# Designing an antibody Fv against thioredoxin

The target is thioredoxin from *Candidatus* Schneideria nysicola, a member of a family of small disulfide-reducing proteins.

Target sequence: MNNVDNKIIYLNDKNFDKVVLQSDTACLVDFWADWCAPCKQISAILDEICKDFDKNLIIAKLNVSEYTSIANKYNIRSIPTLLLFRNGEVIANKTGSCSKEQLMTFLRTSI

The site includes the segment around W35 and P38, the stretch from V64 to P80, and the region from T95 to S99. The binder is an antibody Fv, with each chain numbered sequentially.

Starting design: VH: QVQLLESGAELARPGASVKLSCKASGYTISDFDMQWVRQRPGQGLEWIGAIDPFAGTTRYSQKFKGKATLTADTSSSTASMQLSSLASEDSAVYYCARIGFRDDYWGQGTSVTVSS VL: DIQMTQSPSSLSASLGGKVTITCKANQDIRGNVAWYQHKPGKGPRLLIYYASRLQSGISSRFSGSGSGRDYSFSISNLEPEDAATYYCLQLRSIFLTFGGGTKLEIK

Modelled complex:
Amino acid sequence: MNNVDNKIIYLNDKNFDKVVLQSDTACLVDFWADWCAPCKQISAILDEICKDFDKNLIIAKLNVSEYTSIANKYNIRSIPTLLLFRNGEVIANKTGSCSKEQLMTFLRTSI
Amino acid sequence: QVQLLESGAELARPGASVKLSCKASGYTISDFDMQWVRQRPGQGLEWIGAIDPFAGTTRYSQKFKGKATLTADTSSSTASMQLSSLASEDSAVYYCARIGFRDDYWGQGTSVTVSS
Amino acid sequence: DIQMTQSPSSLSASLGGKVTITCKANQDIRGNVAWYQHKPGKGPRLLIYYASRLQSGISSRFSGSGSGRDYSFSISNLEPEDAATYYCLQLRSIFLTFGGGTKLEIK
């Protein structure tokens, strides 16, 4: 079985710390909700690019409507928002719609 | 500071069309959806539809399909709604809004009056 | 399509009192509801997001609760400025729906 689906992790209040904060690997967290049309476009881009990354980046998603306390902890006010974590800390962020090329530039310049 | 400034009041005849505008400042309009909402006199709020200005895609409440047409011009930071085939029932205050997770911004409303 | 049935359509209450307004969805919306205050001449004002979360700068006299299809909104210690129309809004999908509204008068 291909590991592609296992590279996009759906976060909850039980796995957030382990996947995002305690990992040695950089983690991109996509904050989204069902009502957010641009979030669906970001999701499609993430599905596409997750096949292009090796073990150097974890891609994860957090539904702000379901896990509101986590979203508030990181001061998420608008979606879509991407936060890049390394060693338990936010090292970069990007808010709003973007193209695949803009997302890749964001990742290359931040990692 | 995010602001949504709507165009001025409109007076129209039945059967005509009007185009309402919503100018955004304090953010890049292609970053987020723009919603449109109306309130007829003595009635509640009704959601009309929304546009994703980045993708140029739209969606509408079934009631407003064929009535409302949403557009956006990112170079002028303006979202617009055209209302066609106006009838007295279309007389209302029309709002644009950026509805976010916690960020929530509304225009001041545009009054449209359709009179015979 | 998701429909929101809001009750009551109007009510009248005394200063210092408490009121409760309800919204029922025609399907499970998983807490994806917001509550708004609307006064004539102004745009709607967000009070409660995601069913129970109080918006920044909003008095803790406002509260929300519920799950599944059934949601409630309450105002305690009513003040004169609470006279307004209140709406629920479902955000379960990219197609939004307001409840019918509740006009609150303060006596």

All structures and binding effects here are computed, not measured. Each mutant is compared with the parent sequence, the best design so far, and its swaps are kept only if it ranks better.

## Heavy-chain R98G and I99K, light-chain R30K and I94V

This mutant ranks worse. Heavy-chain G98 cannot make the arginine's hydrogen bond to target S78, and light-chain K30 drops the salt bridge to target E66. Heavy-chain K99 now packs against target W35, while light-chain V94 trades W35 for K40. Heavy-chain D31 also loses target G96 and S97. The lost polar contacts may outweigh the gains.

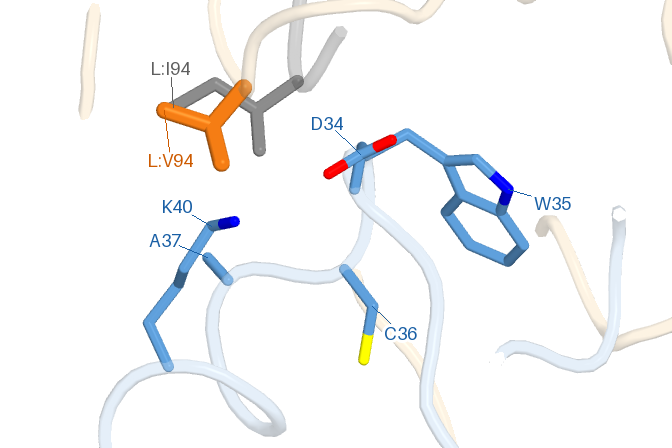
Light-chain I94V near target W35, A37 and K40, with the old side chain gray, the new one orange and target residues blue. Only one of the repeated predictions is pictured each time, with dashes for its possible hydrogen bonds; the discussion ignores those that don't recur across predictions.

## Heavy-chain F54M and R102H, light-chain Y50L and I94V

Predicted affinity is far lower. No reliable complex emerges, so only the parent's contacts can guide us. There, heavy-chain F54 covers target S97 to S99, heavy-chain R102 lies along target R77, and light-chain Y50 hydrogen-bonds to the target S65 backbone, which leucine's side chain cannot do. Any of the swaps could be responsible.

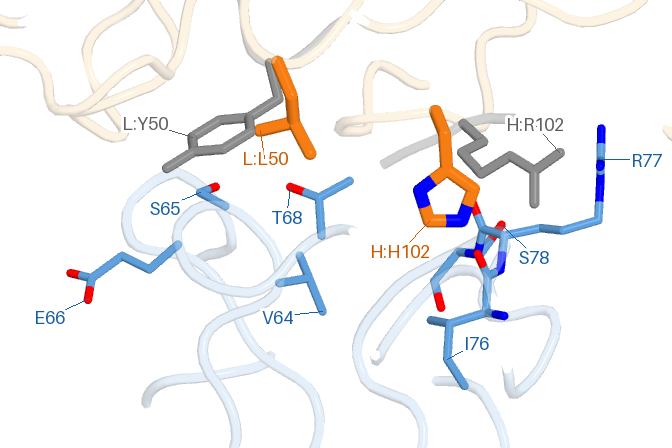
Heavy-chain R102H and light-chain Y50L, laid onto the parent's pose near target S65, T68 and R77.

## Light-chain Y49F and I94V

These conservative swaps rank far worse, and the binding pose becomes uncertain. Phenylalanine lacks the hydroxyl that framework Y49 offers target N72, and valine has less surface for target W35 and A37. Either loss may matter.

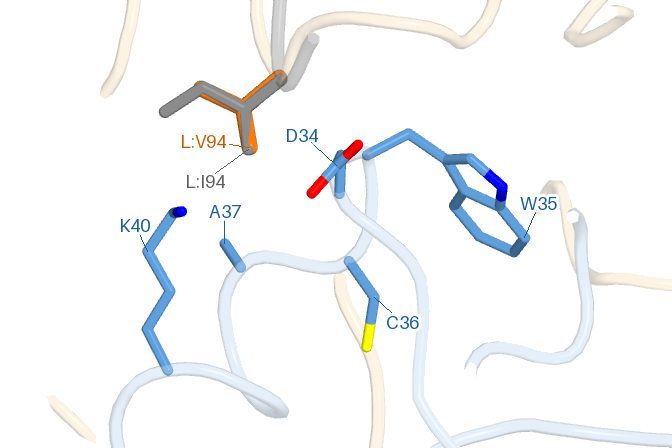
Light-chain I94V beside target W35, A37 and K40.

## Heavy-chain F101Y, light-chain R53N

Predicted affinity is higher, and both swaps enter the parent sequence. In CDR-H3, Y101 keeps phenylalanine's packing against target V64, T68, A71, I76 and R77, while adding hydrogen bonds to N72 and the T68 backbone. Light-chain N53 moves its hydrogen bond from target S69 to T68. Tyrosine plausibly suits a greasy patch with a polar rim, although the pair shares the credit.

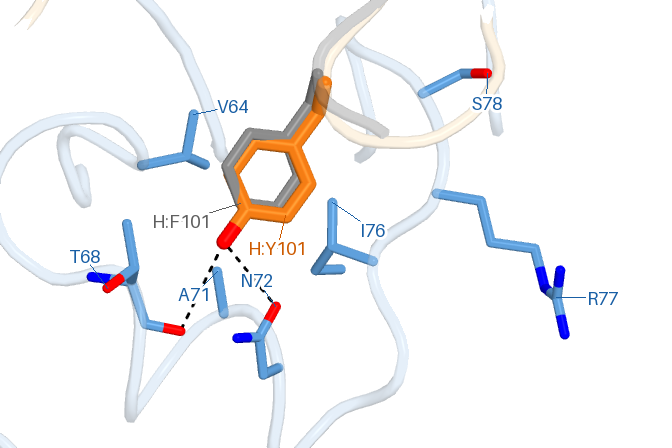
Heavy-chain F101Y among target V64, T68, A71, N72 and I76.

## Light-chain I94L

With leucine at this CDR-L3 position, the ranking is about the same. It keeps target W35 and also reaches A37 and K40, but the broader contact brings no clear predicted benefit. Isoleucine stays.

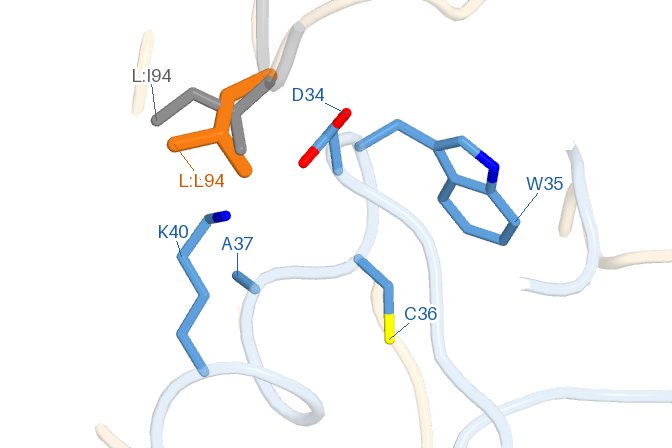
Light-chain I94L next to target W35, A37 and K40.

## Heavy-chain F32R and D103K

The pair ranks far worse and yields no dependable pose. In the parent, heavy-chain F32 rests on the largely nonpolar surface around target I79, P80 and G96, while heavy-chain D103 lies against target R77 and hydrogen-bonds to S78. Burying arginine and placing lysine beside R77 could both be costly.

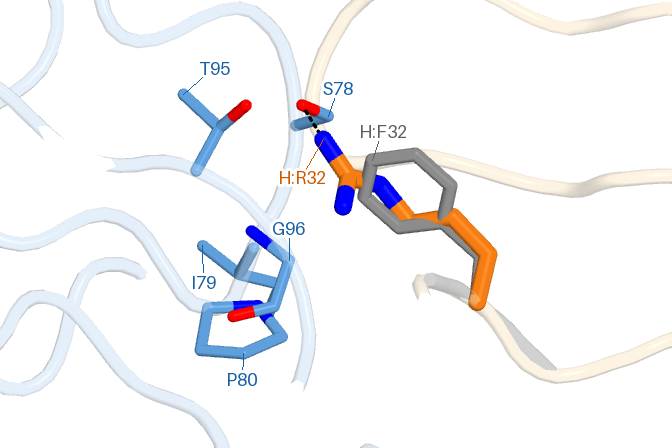
Heavy-chain F32R near target S78, I79, P80 and G96.

## Heavy-chain F54E, light-chain Y49Q, I94V and L96F

Predicted affinity falls steeply, with no trustworthy complex to inspect. Glutamate replaces a ring that packed on target Q41 and S97 to S99, and glutamine replaces the tyrosine bonded to target N72. The other swaps reshape the surface facing target W35. Their effects cannot be separated.

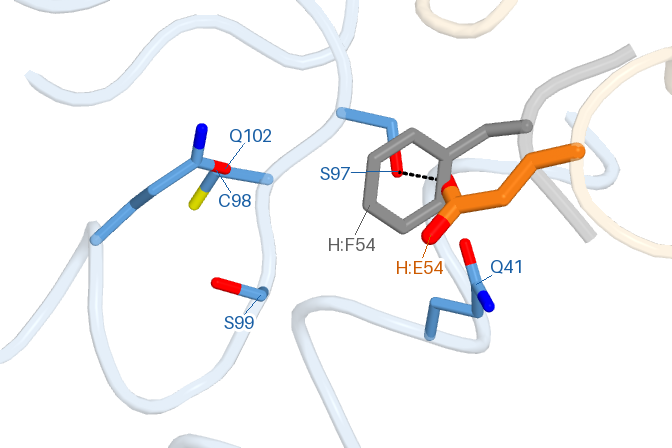
Heavy-chain F54E near target Q41, S97, C98 and S99.

## Light-chain Y50F and L91T

The mutant ranks worse. Light-chain F50 still packs on target S65 and T68 and adds E66, but loses the tyrosine's hydrogen bond to W35. Light-chain T91 still touches W35. Heavy-chain Y101 loses target T68, and heavy-chain D52 loses P38, suggesting that the disturbance spreads across both chains.

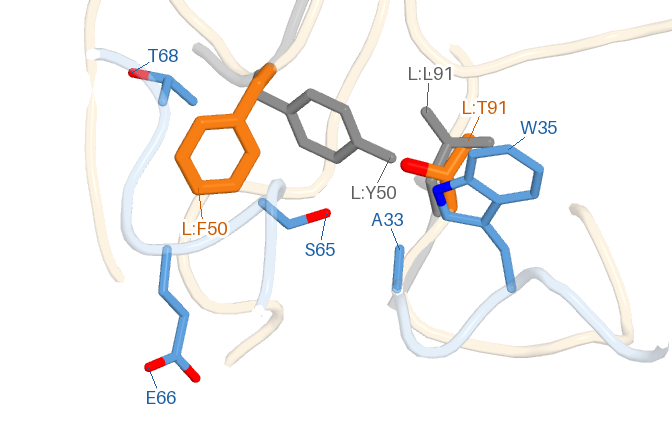
Light-chain Y50F and L91T beside target W35, S65 and T68.

## Heavy-chain G100I

This single swap gives a far lower predicted affinity. Glycine only grazes target W35, whereas isoleucine packs on S78 and makes a backbone hydrogen bond with I79. However, heavy-chain R98 and Y101 lose their hydrogen bonds to target S78 and T68, and heavy-chain F32 loses T95. CDR-H3 probably needs glycine's small size or flexibility to seat its neighbours.

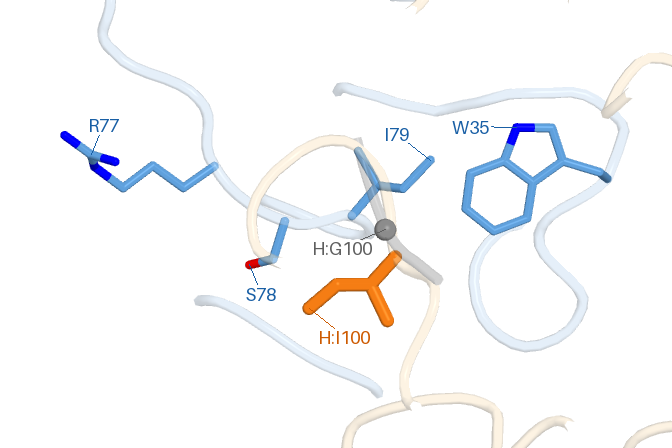
Heavy-chain G100I near target W35, S78 and I79.

## Heavy-chain G100L and Y101W, light-chain N32Q and I94F

Together these rank far worse, leaving the pose unresolved. Every swap adds bulk. Heavy-chain G100 is replaced again, the Y101 hydroxyl disappears, and light-chain N32, which bonded to target S65, is lengthened. Crowding is a plausible explanation.

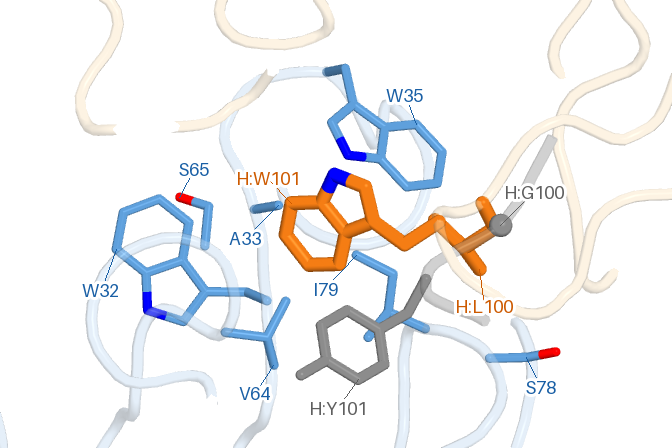
Heavy-chain Y101W and G100L, laid onto the parent's pose near target W35, V64 and I79.

## Heavy-chain F32W and Y101W

Predicted affinity is much lower, and no convincing pose is found. The original rings fit against target I79 and P80, and V64 and I76, respectively. Tryptophan may be too large at either position, or at both.

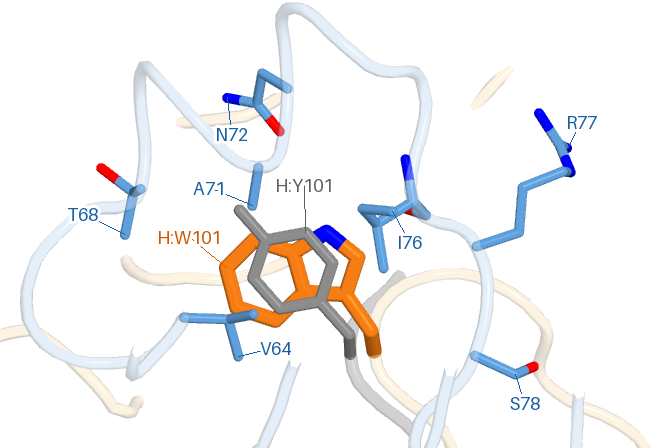
Heavy-chain Y101W among target V64, T68, N72 and I76.

## Heavy-chain D52Y

Tyrosine here ranks better and joins the parent sequence. The CDR-H2 aspartate touched only target P38. The ring packs on A37, P38, Q41 and S97, with hydrogen bonds to Q41 and S97. Heavy-chain S30, D31 and F54 give up some contact with S97, but the exchange appears worthwhile. Tyrosine probably succeeds by covering the proline while reaching polar partners beyond it.

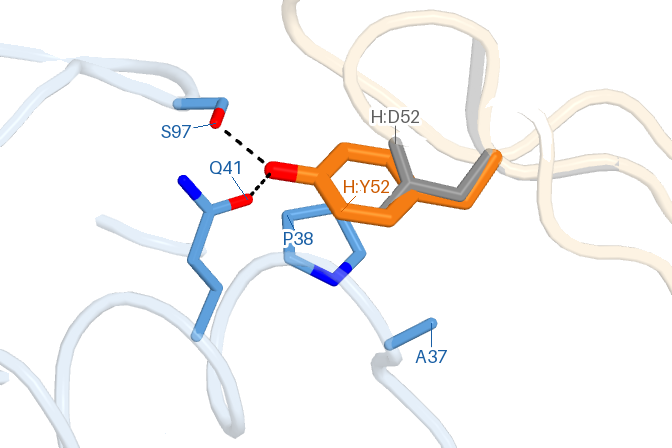
Heavy-chain D52Y beside target A37, P38, Q41 and S97.

## Heavy-chain A55E, light-chain S93T

Predicted affinity is essentially unchanged, so neither swap is kept. Heavy-chain E55 reaches target Q41, where alanine had no stable contact. Light-chain T93, like serine, merely brushes target D34 and W35. Both positions seem peripheral.

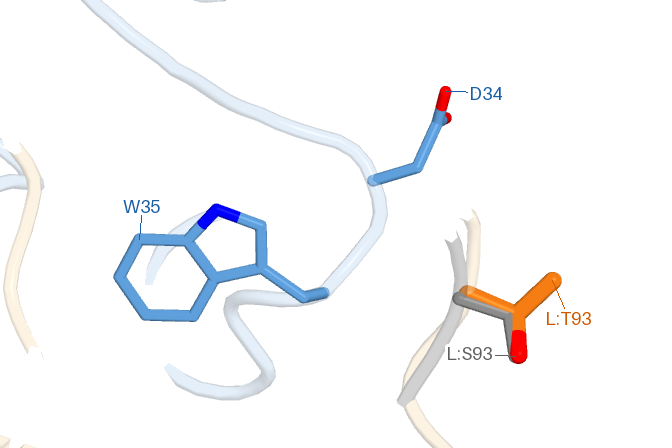
Light-chain S93T near target D34 and W35.

## Light-chain L91Y

The mutant ranks level with the parent, which retains leucine. Both side chains pack against target W35, so the ring seems to fit without adding anything useful.

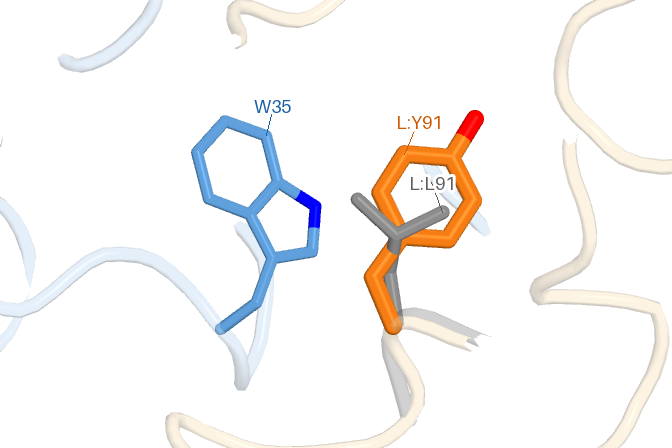
Light-chain L91Y beside target W35.

## Heavy-chain Y101L

Leucine lowers predicted affinity. It keeps target V64 and I76 and gains W35 and a backbone hydrogen bond with R77, but abandons T68, A71 and N72. Neighbouring contacts shift too, with heavy-chain R98 losing target S78. Leucine is probably too short to span the patch, and it has no hydroxyl for the rim.

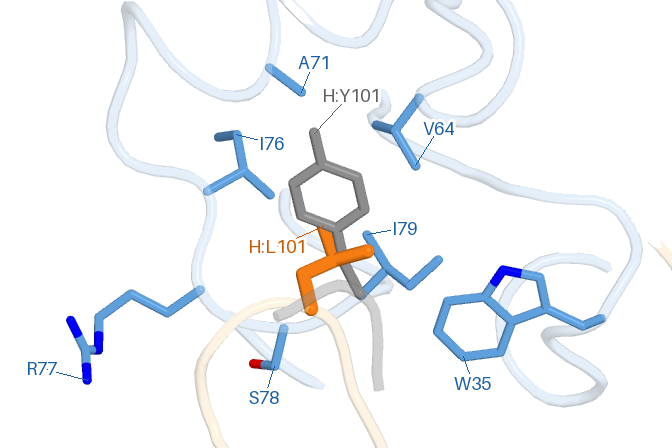
Heavy-chain Y101L among target W35, V64, A71 and I76.

## Heavy-chain F54R, light-chain Y50Q, S93T and I94L

This combination ranks better and is carried forward. Heavy-chain R54 keeps target C98 and exchanges packing on Q41 and S99 for hydrogen bonds to S97, including its backbone. Light-chain Q50 retains only target S65, T93 remains marginal, and L94 spreads over W35, A37 and K40. Heavy-chain D31 regains a hydrogen bond to target S97, while heavy-chain R98 and Y101 lose theirs to S78 and T68.

S93T and I94L appeared earlier in neutral mutants, so the bonding around S97 is an attractive explanation, but R54 is never tested alone.

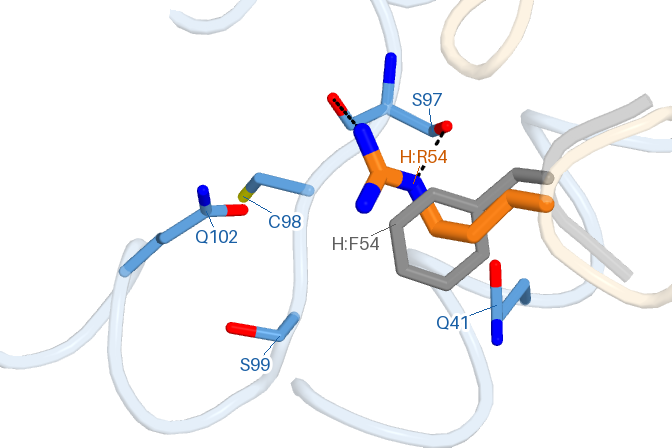
Heavy-chain F54R near target Q41, S97, C98 and S99.

## The resulting design

The best design carries heavy-chain D52Y, F54R and F101Y with light-chain Y50Q, R53N, S93T and I94L. It ranks far better than the start, and its interface is predicted with confidence.

Final design: VH: QVQLLESGAELARPGASVKLSCKASGYTISDFDMQWVRQRPGQGLEWIGAIYPRAGTTRYSQKFKGKATLTADTSSSTASMQLSSLASEDSAVYYCARIGYRDDYWGQGTSVTVSS VL: DIQMTQSPSSLSASLGGKVTITCKANQDIRGNVAWYQHKPGKGPRLLIYQASNLQSGISSRFSGSGSGRDYSFSISNLEPEDAATYYCLQLRTLFLTFGGGTKLEIK

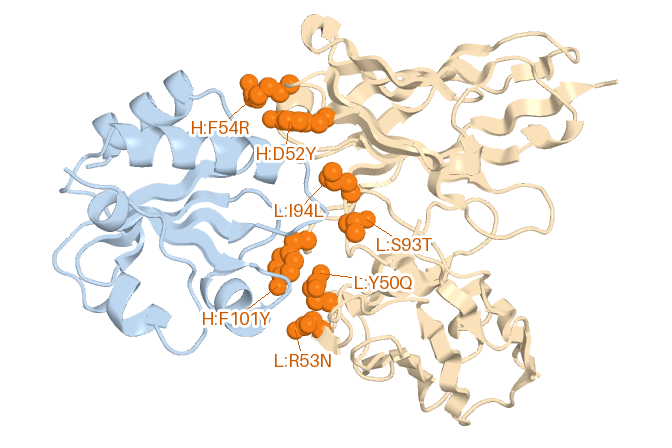
The final complex, with the target pale blue, the binder pale orange and side chains that differ from the start as orange spheres.

## What this target wants from a binder

The predictions favor tyrosine where a nonpolar patch meets polar groups: heavy-chain Y52 over target P38, reaching Q41 and S97, and heavy-chain Y101 over V64 and I76, reaching N72. They also favor keeping heavy-chain G100, where added bulk ranks poorly despite new contacts.

The best model covers target W35 with light-chain L91 and L94, and I79 with heavy-chain F32. Target S97 takes hydrogen bonds from heavy-chain D31 and R54, and N72 from light-chain Y49. Complementary charges pair heavy-chain D103 with target R77, light-chain R30 with E66, and light-chain R92 with D34.

The predictions argue against isoleucine at heavy-chain 100 and leucine at 101. With less certainty, because these swaps always have company, they also disfavor tryptophan at heavy-chain 32 or 101, lysine at heavy-chain 103, valine at light-chain 94, and replacing light-chain Y49.